The target is a Nif11 domain-containing protein from Eubacteriales.

Target sequence: MSDIEKLKLILRESDSPFFTDEQLQFYLEQNDNDINKTAYECLLAKAEDDSIALPGGLSLPNNKDYWVRLAKKYRPNGSKIL

Starting nanobody, numbered sequentially along the chain: QLQLVETGGGLVKPGGSLRLSCVVSGFIFKLWNLAWVRQAPGKELEWVSSISILMGTTYYEDSVKGRFTISTDNAKNTLYLQMSSLKPEDTAVYYCARIRPNSYPDELDHWGQGTQVTVSS

A model of the two together, with the target as the first chain:
């Protein structure tokens, strides 16, 4: 499995698309192909997407806690200073 | 806290120039796309320009292409719009906005309070 395919699985891109393949490939290369660092940063960006609205102007909390919990598995240097 | 703060608007004569600034905080600047949008009085919100910070790619609405330049200073988390050859039709409130990286420029997530640009004799 290629590094980009592994990254897309970690990020849950099939079910929750947020990035393009080109963006992920470019960012992975900028991070020296460090999948864990790249996944961590990308998952935190997905957690920032809080735009869920209901008809009538109501909104629900997004899956922020889900993405943050998932991101912790890939945090650089483990649980150093958190 | 997520913030986008626009500055640099003002009154300028036709043919003049302005540079708008937007200082952002509270999100991973390089992994989102950023845009300038504008709204003239009584008009719909109009996309002006956007940038993929990660990819370095810039996009412009046809009527501003060649006159406006979007750019960033990543060290300062700041987005810019250099406007030149300004026309009365450019009169609007200009907003700095955040867009999901896989979205088209007019699918805005958050935007700032706006800065007024007035082009008049």
């Amino acid at each position: 499995m290629s590094d980009i395919e592994k990254l897309k699985l970690i990020l849950r891109e099939s079910d929750s698309p947020f990035f393009t393949d080109e963006q992920l490939q470019f960012y992975l290369e900028q991070n020296d192909n460090d999948i864990n660092k790249t996944a961590y940063e990308c998952l935190l960006a997905k957690a920032e997407d809080d735009s869920i609205a209901l008809p009538g102007g109501l909104s629900l909390p997004n899956n922020k806690d889900y993405w943050v919990r998932l991101a912790k598995k890939y945090r650089p240097n483990g649980s150093k200073i958190l | 806290q997520l913030q986008l703060v626009e500055t640099g608007g003002g009154l300028v004569k036709p043919g003049g120039s302005l540079r708008l600034s937007c200082v952002v905080s509270g999100f991973i600047f390089k992994l989102w796309n950023l845009a300038w949008v504008r709204q003239a009085p009584g008009k719909e919100l109009e996309w002006v320009s956007s940038i993929s910070i990660l990819m370095g790619t810039t996009y412009y609405e046809d009527s501003v292409k060649g006159r406006f330049t979007i750019s960033t200073d990543n060290a300062k988390n700041t987005l810019y719009l250099q406007m030149s050859s300004l026309k009365p039709e450019d009169t609007a409130v200009y907003y700095c906005a955040r867009i999901r990286p896989n979205s088209y420029p007019d699918e805005l997530d958050h935007w700032g309070q706006g800065t007024q640009v007035t082009v008049s004799s």

Every structure and effect described here is a computer prediction rather than a measurement.

## Positions 30 and 33

After changing the binder's lysine 30 to arginine and asparagine 33 to serine, the predicted interface is less stable. Lys30 lies against the target's Tyr27 and hydrogen-bonds to it, while Asn33 only grazes the target's Gln23. The mutant cannot be placed reliably on the target, and this pair alone does not show which mutation is responsible. The starting design remains the reference, the best design so far.

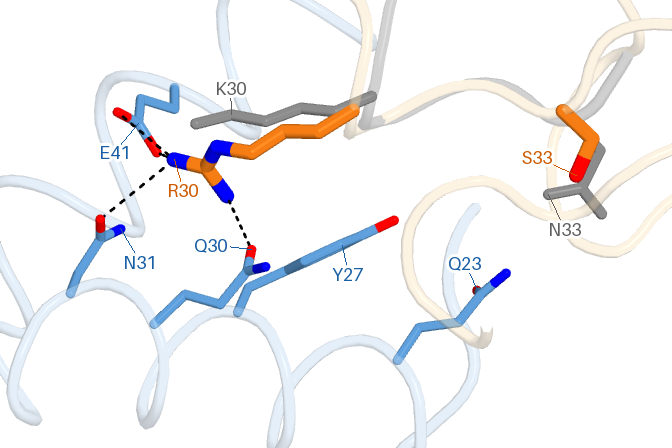
Lysine 30 to arginine and asparagine 33 to serine, with old side chains in gray, new ones in orange, and target residues including Gln23, Tyr27 and Gln30 in blue. Only one of the repeated predictions is pictured each time, with dashes for its possible hydrogen bonds; some don't hold up in repeat predictions, and the text doesn't count them.

## Position 109

The aspartate 109 to threonine mutant is predicted to bind far more strongly than the reference. Asp109, in the binder's CDR3 loop, hydrogen-bonds to the target's Ser51 but puts a negative charge beside the target's Asp49 and Asp50. Neutral threonine merely brushes Asp49, so relief from repulsion probably outweighs the lost bond. The binder's Leu31 also gains contact with the target's Phe19. This mutant becomes the reference.

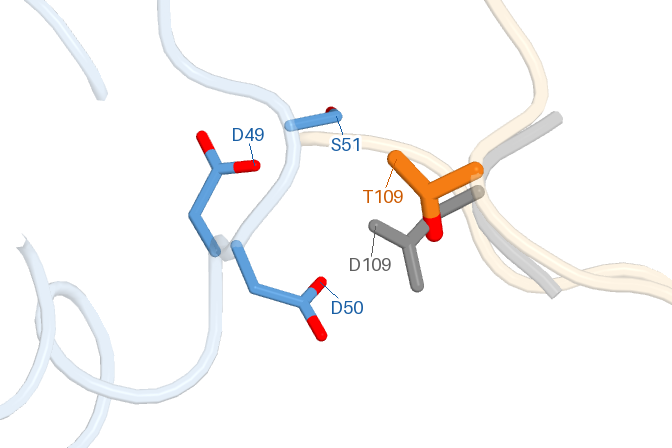
Aspartate 109 to threonine, beside the target's Asp49, Asp50 and Ser51.

## Position 108

With leucine 108 to proline, the binder's modelled hold tightens. Neither residue makes lasting contact with the target, so contacts do not explain the gain. Proline restricts the backbone and may help CDR3 keep a suitable shape. The mutation is carried forward.

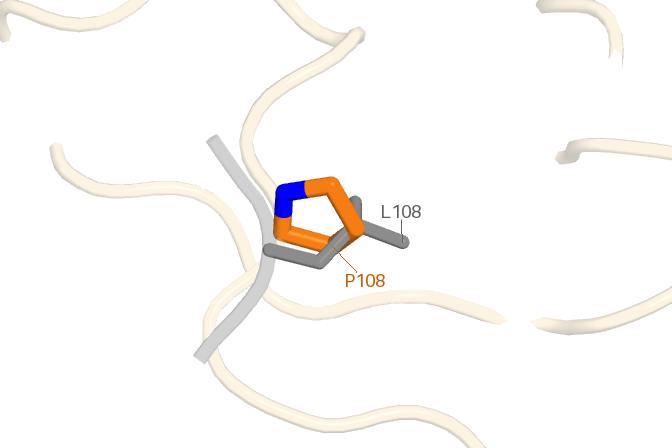
Leucine 108 to proline, with no target residue close enough to draw.

## Position 103

The serine 103 to alanine mutant forms a complex predicted to be about as tight as the reference's. This CDR3 position has no consistent partner on the target in either form, which suggests that the serine hydroxyl adds little. The reference keeps Ser103.

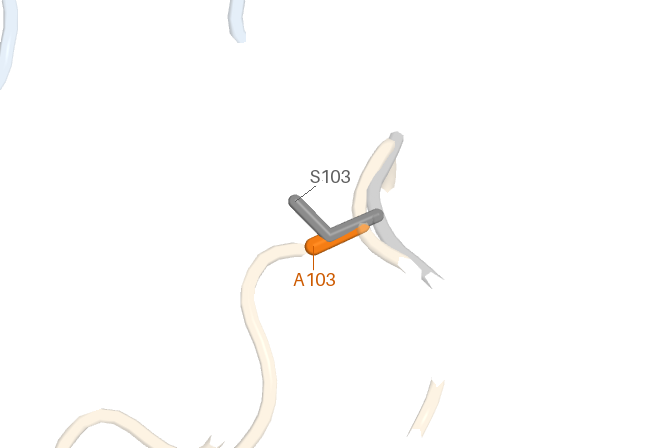
Serine 103 to alanine, with no target residue nearby.

## Positions 53 and 104

The binder bearing isoleucine 53 to valine and tyrosine 104 to proline outperforms the reference in the prediction. Neither position 53 in CDR2 nor 104 in CDR3 steadily engages the target, before or after. An effect on loop shape is possible, but the credit cannot be divided. Both mutations join the reference.

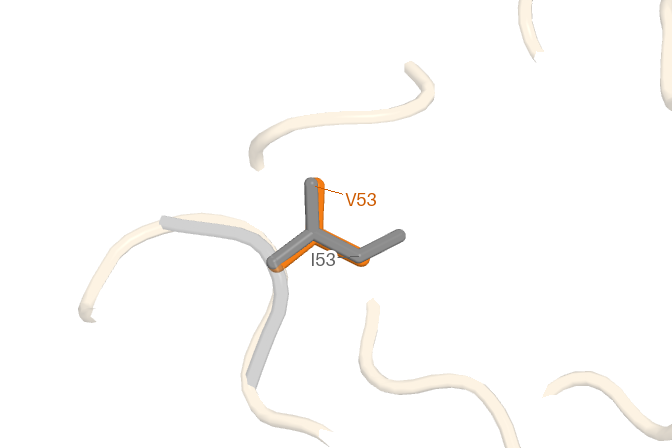
Isoleucine 53 to valine, with no target residue in range.

## Positions 33 and 57

After asparagine 33 to glycine and threonine 57 to isoleucine, the computed interface is about as stable as before. Gly33 gives up a faint touch on the target's Gln23, and position 57 stays out of steady contact. Elsewhere, the binder's His110 gains a hydrogen bond to the target's Asp50, while the binder's Arg100 loses one to Ser51, perhaps an even trade. Neither mutation is kept.

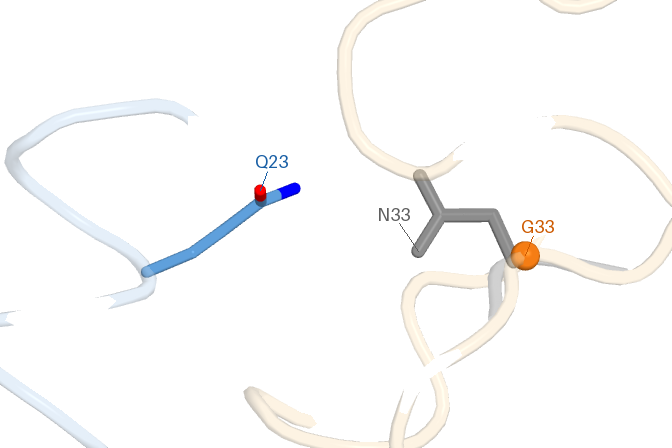
Asparagine 33 to glycine, near the target's Gln23.

## Position 32

The tryptophan 32 to arginine mutant is expected to bind far less strongly than the reference. Trp32, in CDR1, rests against the target's Phe18, Glu48 and Asp49 and hydrogen-bonds to Glu48. A positive charge might seem suited to those acidic neighbours, yet no dependable binding arrangement emerges. The site probably needs the broad aromatic ring, and Trp32 stays.

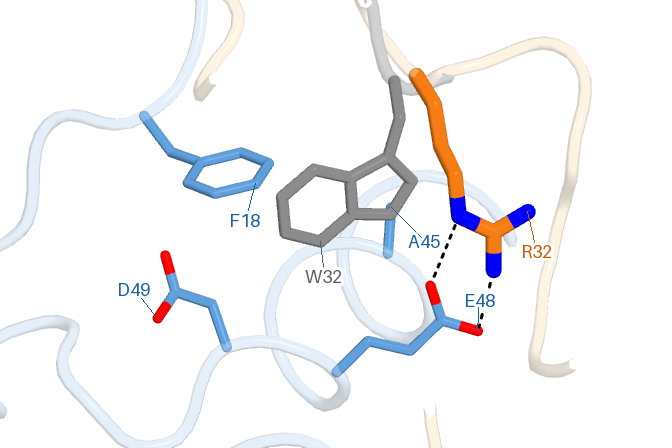
Tryptophan 32 to arginine, with the target's Phe18, Ala45, Glu48 and Asp49.

## Position 100

With arginine 100 to leucine, the predicted hold loosens sharply. Arg100 in CDR3 lies against the target's Phe18 and Asp49, forms a salt bridge with Asp49 and hydrogen-bonds to Ser51. Leucine's side chain can supply neither polar interaction, which likely explains why the mutant has no convincing placement on the target. Arg100 is retained.

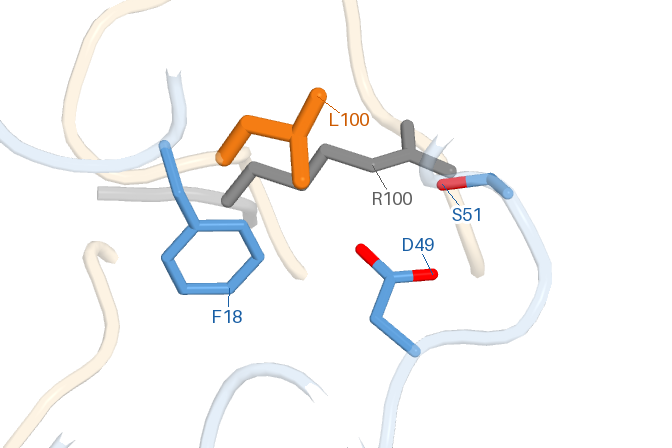
Arginine 100 to leucine, with the target's Phe18, Asp49 and Ser51.

## Position 104

Changing proline 104 to glycine gives a modelled complex about as tight as the reference's. Neither residue holds on to the target. Since flexible glycine does as well as constrained proline, stiffness here is unlikely to explain the earlier gain from mutating positions 53 and 104. The reference keeps Pro104.

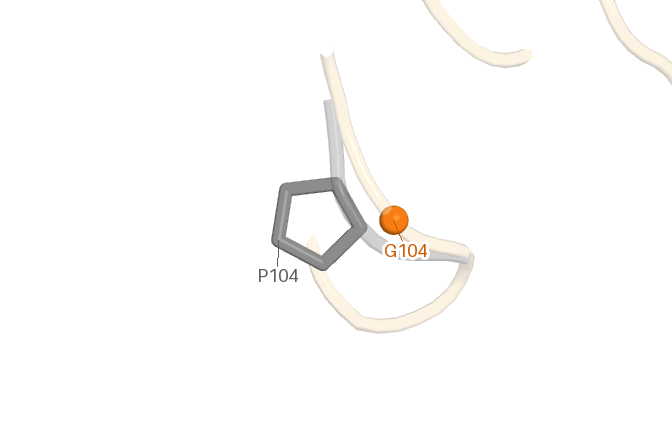
Proline 104 to glycine, with no target residue near enough to show.

## Positions 28 and 55

The binder carrying isoleucine 28 to threonine and methionine 55 to phenylalanine is predicted to underperform the reference. Ile28 in CDR1 nestles against Leu44, Ala45 and Glu48 on a target helix. Threonine keeps the backbone hydrogen bond to Glu48 and adds further hydrogen bonding there, but loses the packing.

Phe55 meets the same target residues as Met55 (Glu22, Gln23 and Phe26), while the binder's Asn102 loses contact with the target's Phe19. Position 28 is a plausible cause, though the pair cannot be separated. Both mutations are dropped.

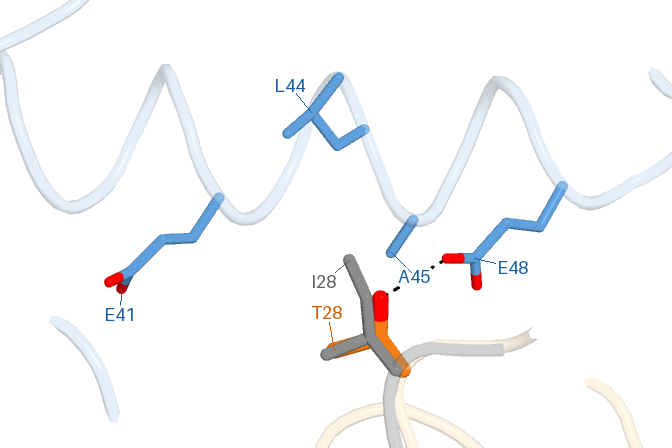
Isoleucine 28 to threonine, with the target's Glu41, Leu44, Ala45 and Glu48.

## Tryptophan at 102

Judged against the reference, the asparagine 102 to tryptophan mutant has a looser predicted hold. Both residues sit against the target's Phe18 and Phe19 and share a backbone-to-backbone hydrogen bond with Phe18. Tryptophan also reaches the target's Pro17, but the binder's Arg100 loses its packing against Phe18. The bulky ring may gain its contact at a neighbour's expense, and it is not adopted.

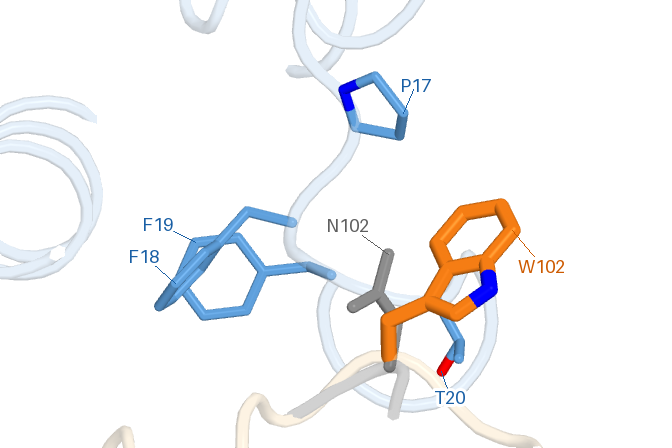
Asparagine 102 to tryptophan, with the target's Pro17, Phe18, Phe19 and Thr20.

## Position 27

After phenylalanine 27 to asparagine, the modelled interface is far less stable. The binder's Phe27 only skims the target's Glu48, so direct contact hardly explains why the mutant's placement becomes uncertain. The ring may instead support CDR1 from within, positioning Ile28 and Trp32. The reference is unchanged.

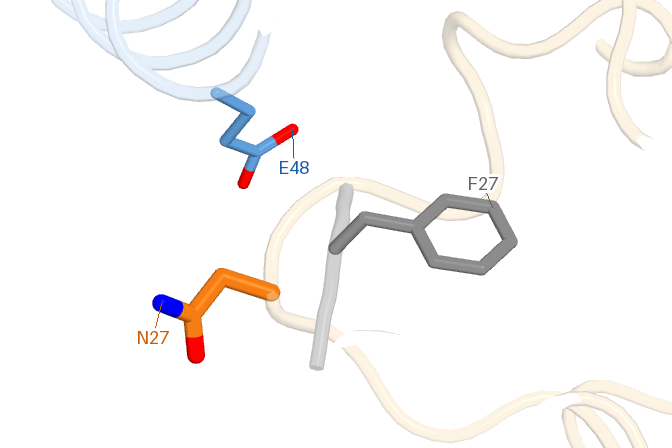
Phenylalanine 27 to asparagine, laid onto the reference's pose near the target's Glu48.

## Positions 28 and 100

The mutant combining isoleucine 28 to glycine with arginine 100 to leucine is predicted to bind far more weakly. It removes both the side chain lying against the target's Leu44 and Ala45 and the charge paired with Asp49, and no trustworthy complex results. Leu100 is already very damaging alone, so glycine's share is unknown. Neither is kept.

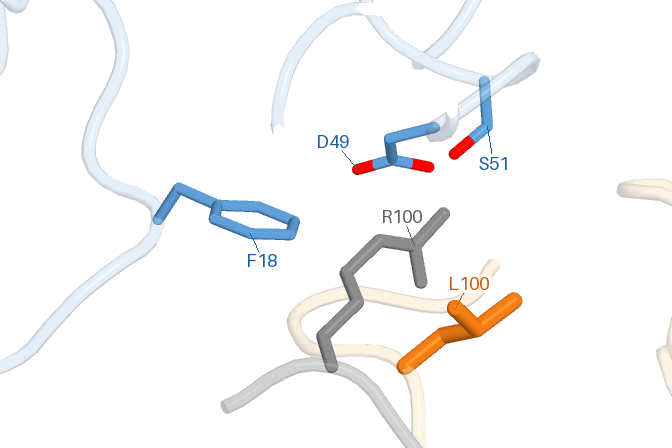
Arginine 100 to leucine, laid onto the reference's pose beside the target's Phe18, Asp49 and Ser51.

## Positions 27 and 55

With phenylalanine 27 to asparagine and methionine 55 to tryptophan, the computed hold loosens greatly. The mutant's position is too uncertain to tell whether tryptophan preserves methionine's contacts with the target's Glu22, Gln23 and Phe26. Asn27 alone causes a large loss, so this says little about Trp55. The reference stands.

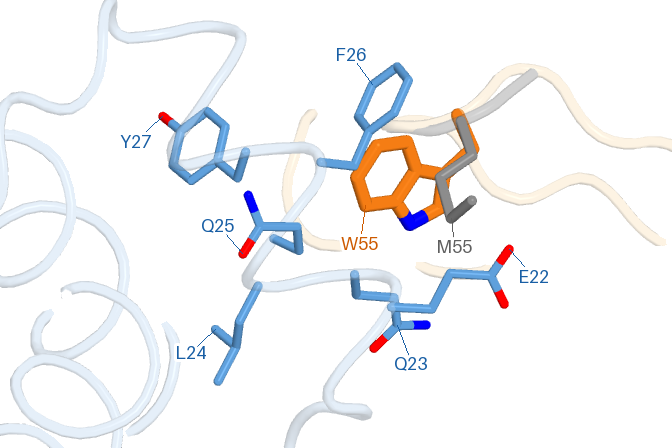
Methionine 55 to tryptophan, laid onto the reference's pose beside target residues Glu22 through Tyr27.

## Positions 26 and 32

Changing glycine 26 to asparagine and tryptophan 32 to serine gives a complex predicted to be far less tight. Position 26 just brushes the target's Glu48 either way. Ser32 keeps none of tryptophan's contacts with Phe18, Glu48 and Asp49, and the binder's Leu31 comes off the target's Phe19. The missing ring is the likelier cause, in line with the Arg32 mutant, though Asn26 may contribute. Both are set aside.

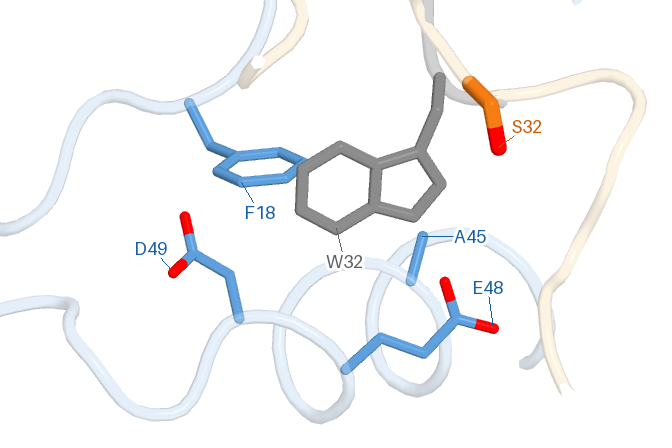
Tryptophan 32 to serine, with the target's Phe18, Ala45, Glu48 and Asp49.

## Position 33

The binder bearing only asparagine 33 to serine performs like the reference in the prediction. The slight contact with the target's Gln23 disappears at no apparent cost. This points to lysine 30 to arginine as the liability in the first mutant, although the reference has changed since then. Asn33 stays.

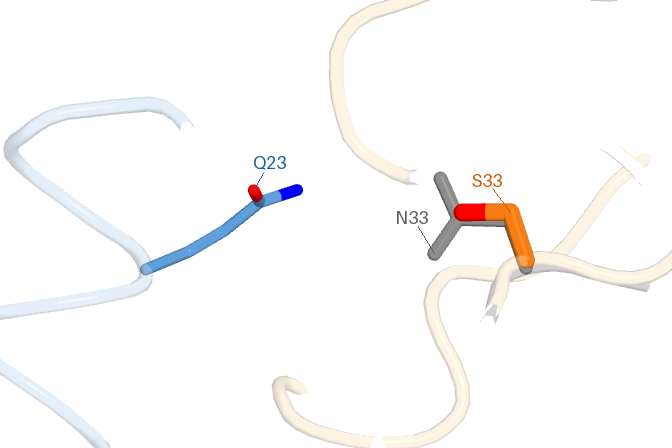
Asparagine 33 to serine, near the target's Gln23.

## Leucine at 28

After isoleucine 28 to leucine, the predicted interface is less stable. Leucine still meets the target's Leu44, Ala45 and Glu48 and keeps the backbone hydrogen bond, but the binder's Leu31 loses contact with the target's Phe19. Moving the side chain's branch point may be enough to shift CDR1. Leucine is not carried forward.

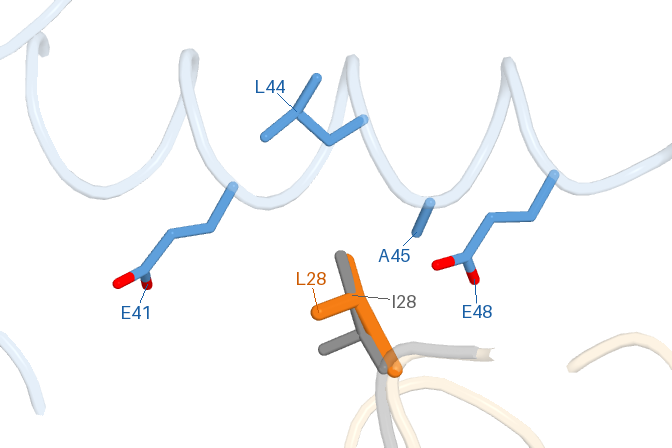
Isoleucine 28 to leucine, with the target's Glu41, Leu44, Ala45 and Glu48.

## Phenylalanine at 28

The isoleucine 28 to phenylalanine mutant is expected to bind less strongly than the reference. The backbone hydrogen bond to the target's Glu48 survives, but the ring leans on Glu41 instead of Leu44, Ala45 and Glu48. Together with the leucine result, this suggests that being hydrophobic is not enough here and that shape matters too. Ile28 stays.

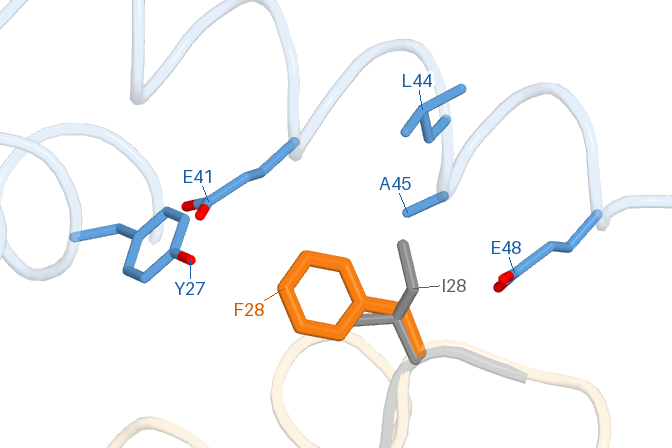
Isoleucine 28 to phenylalanine, with the target's Tyr27, Glu41, Leu44, Ala45 and Glu48.

## Methionine at 102

Compared with the reference, the asparagine 102 to methionine mutant's modelled hold is neither firmer nor looser. Methionine keeps the backbone hydrogen bond and the contacts with the target's Phe18 and Phe19, and adds Pro17. Unlike tryptophan, it leaves the binder's Arg100 against Phe18, which may be why this flexible side chain is tolerated. The reference keeps Asn102.

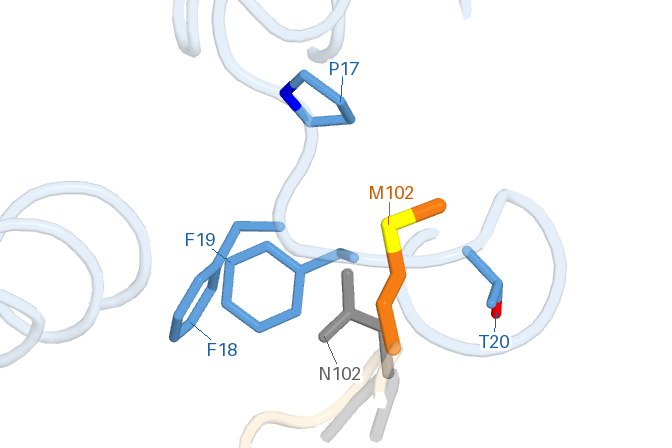
Asparagine 102 to methionine, with the target's Pro17, Phe18, Phe19 and Thr20.

## What the predictions favor

The best design overall carries isoleucine 53 to valine, tyrosine 104 to proline, leucine 108 to proline and aspartate 109 to threonine. It ranks far above the start, with moderate confidence in its predicted interface.

Final sequence: QLQLVETGGGLVKPGGSLRLSCVVSGFIFKLWNLAWVRQAPGKELEWVSSISVLMGTTYYEDSVKGRFTISTDNAKNTLYLQMSSLKPEDTAVYYCARIRPNSPPDEPTHWGQGTQVTVSS

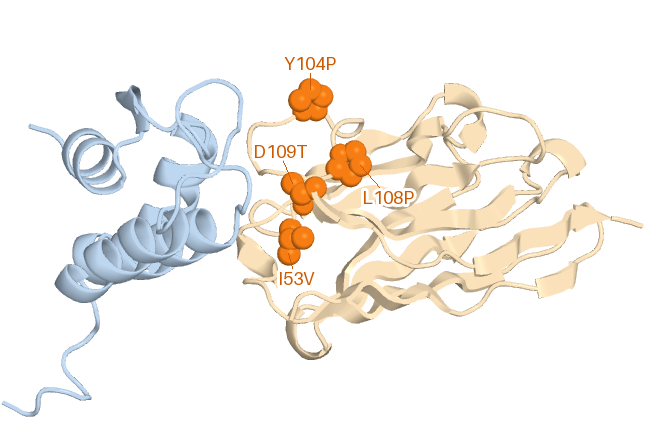
The whole final complex, with the target in pale blue, the binder in pale orange and side chains that differ from the start as orange spheres.

In the binder's CDR1, the predictions favor isoleucine at 28 against the target's Leu44 and Ala45, tryptophan at 32 across Phe18, Glu48 and Asp49, and probably lysine at 30 against Tyr27. The binder's Phe27 matters despite minimal contact. Its Leu31, Leu54, Met55 and Pro101 supply further nonpolar packing, though none is tested alone.

In CDR3, they favor a positive arginine at 100 paired with the target's Asp49, and a neutral residue such as threonine at 109. Position 102 bonds through its backbone and accepts asparagine or methionine, while proline at 108 seems to help indirectly.

They argue against a negative charge beside the target's Asp49 and Asp50, against tryptophan's bulk at binder position 102, and against giving up the rings at 27 and 32, the charge at 100 or isoleucine's shape at 28.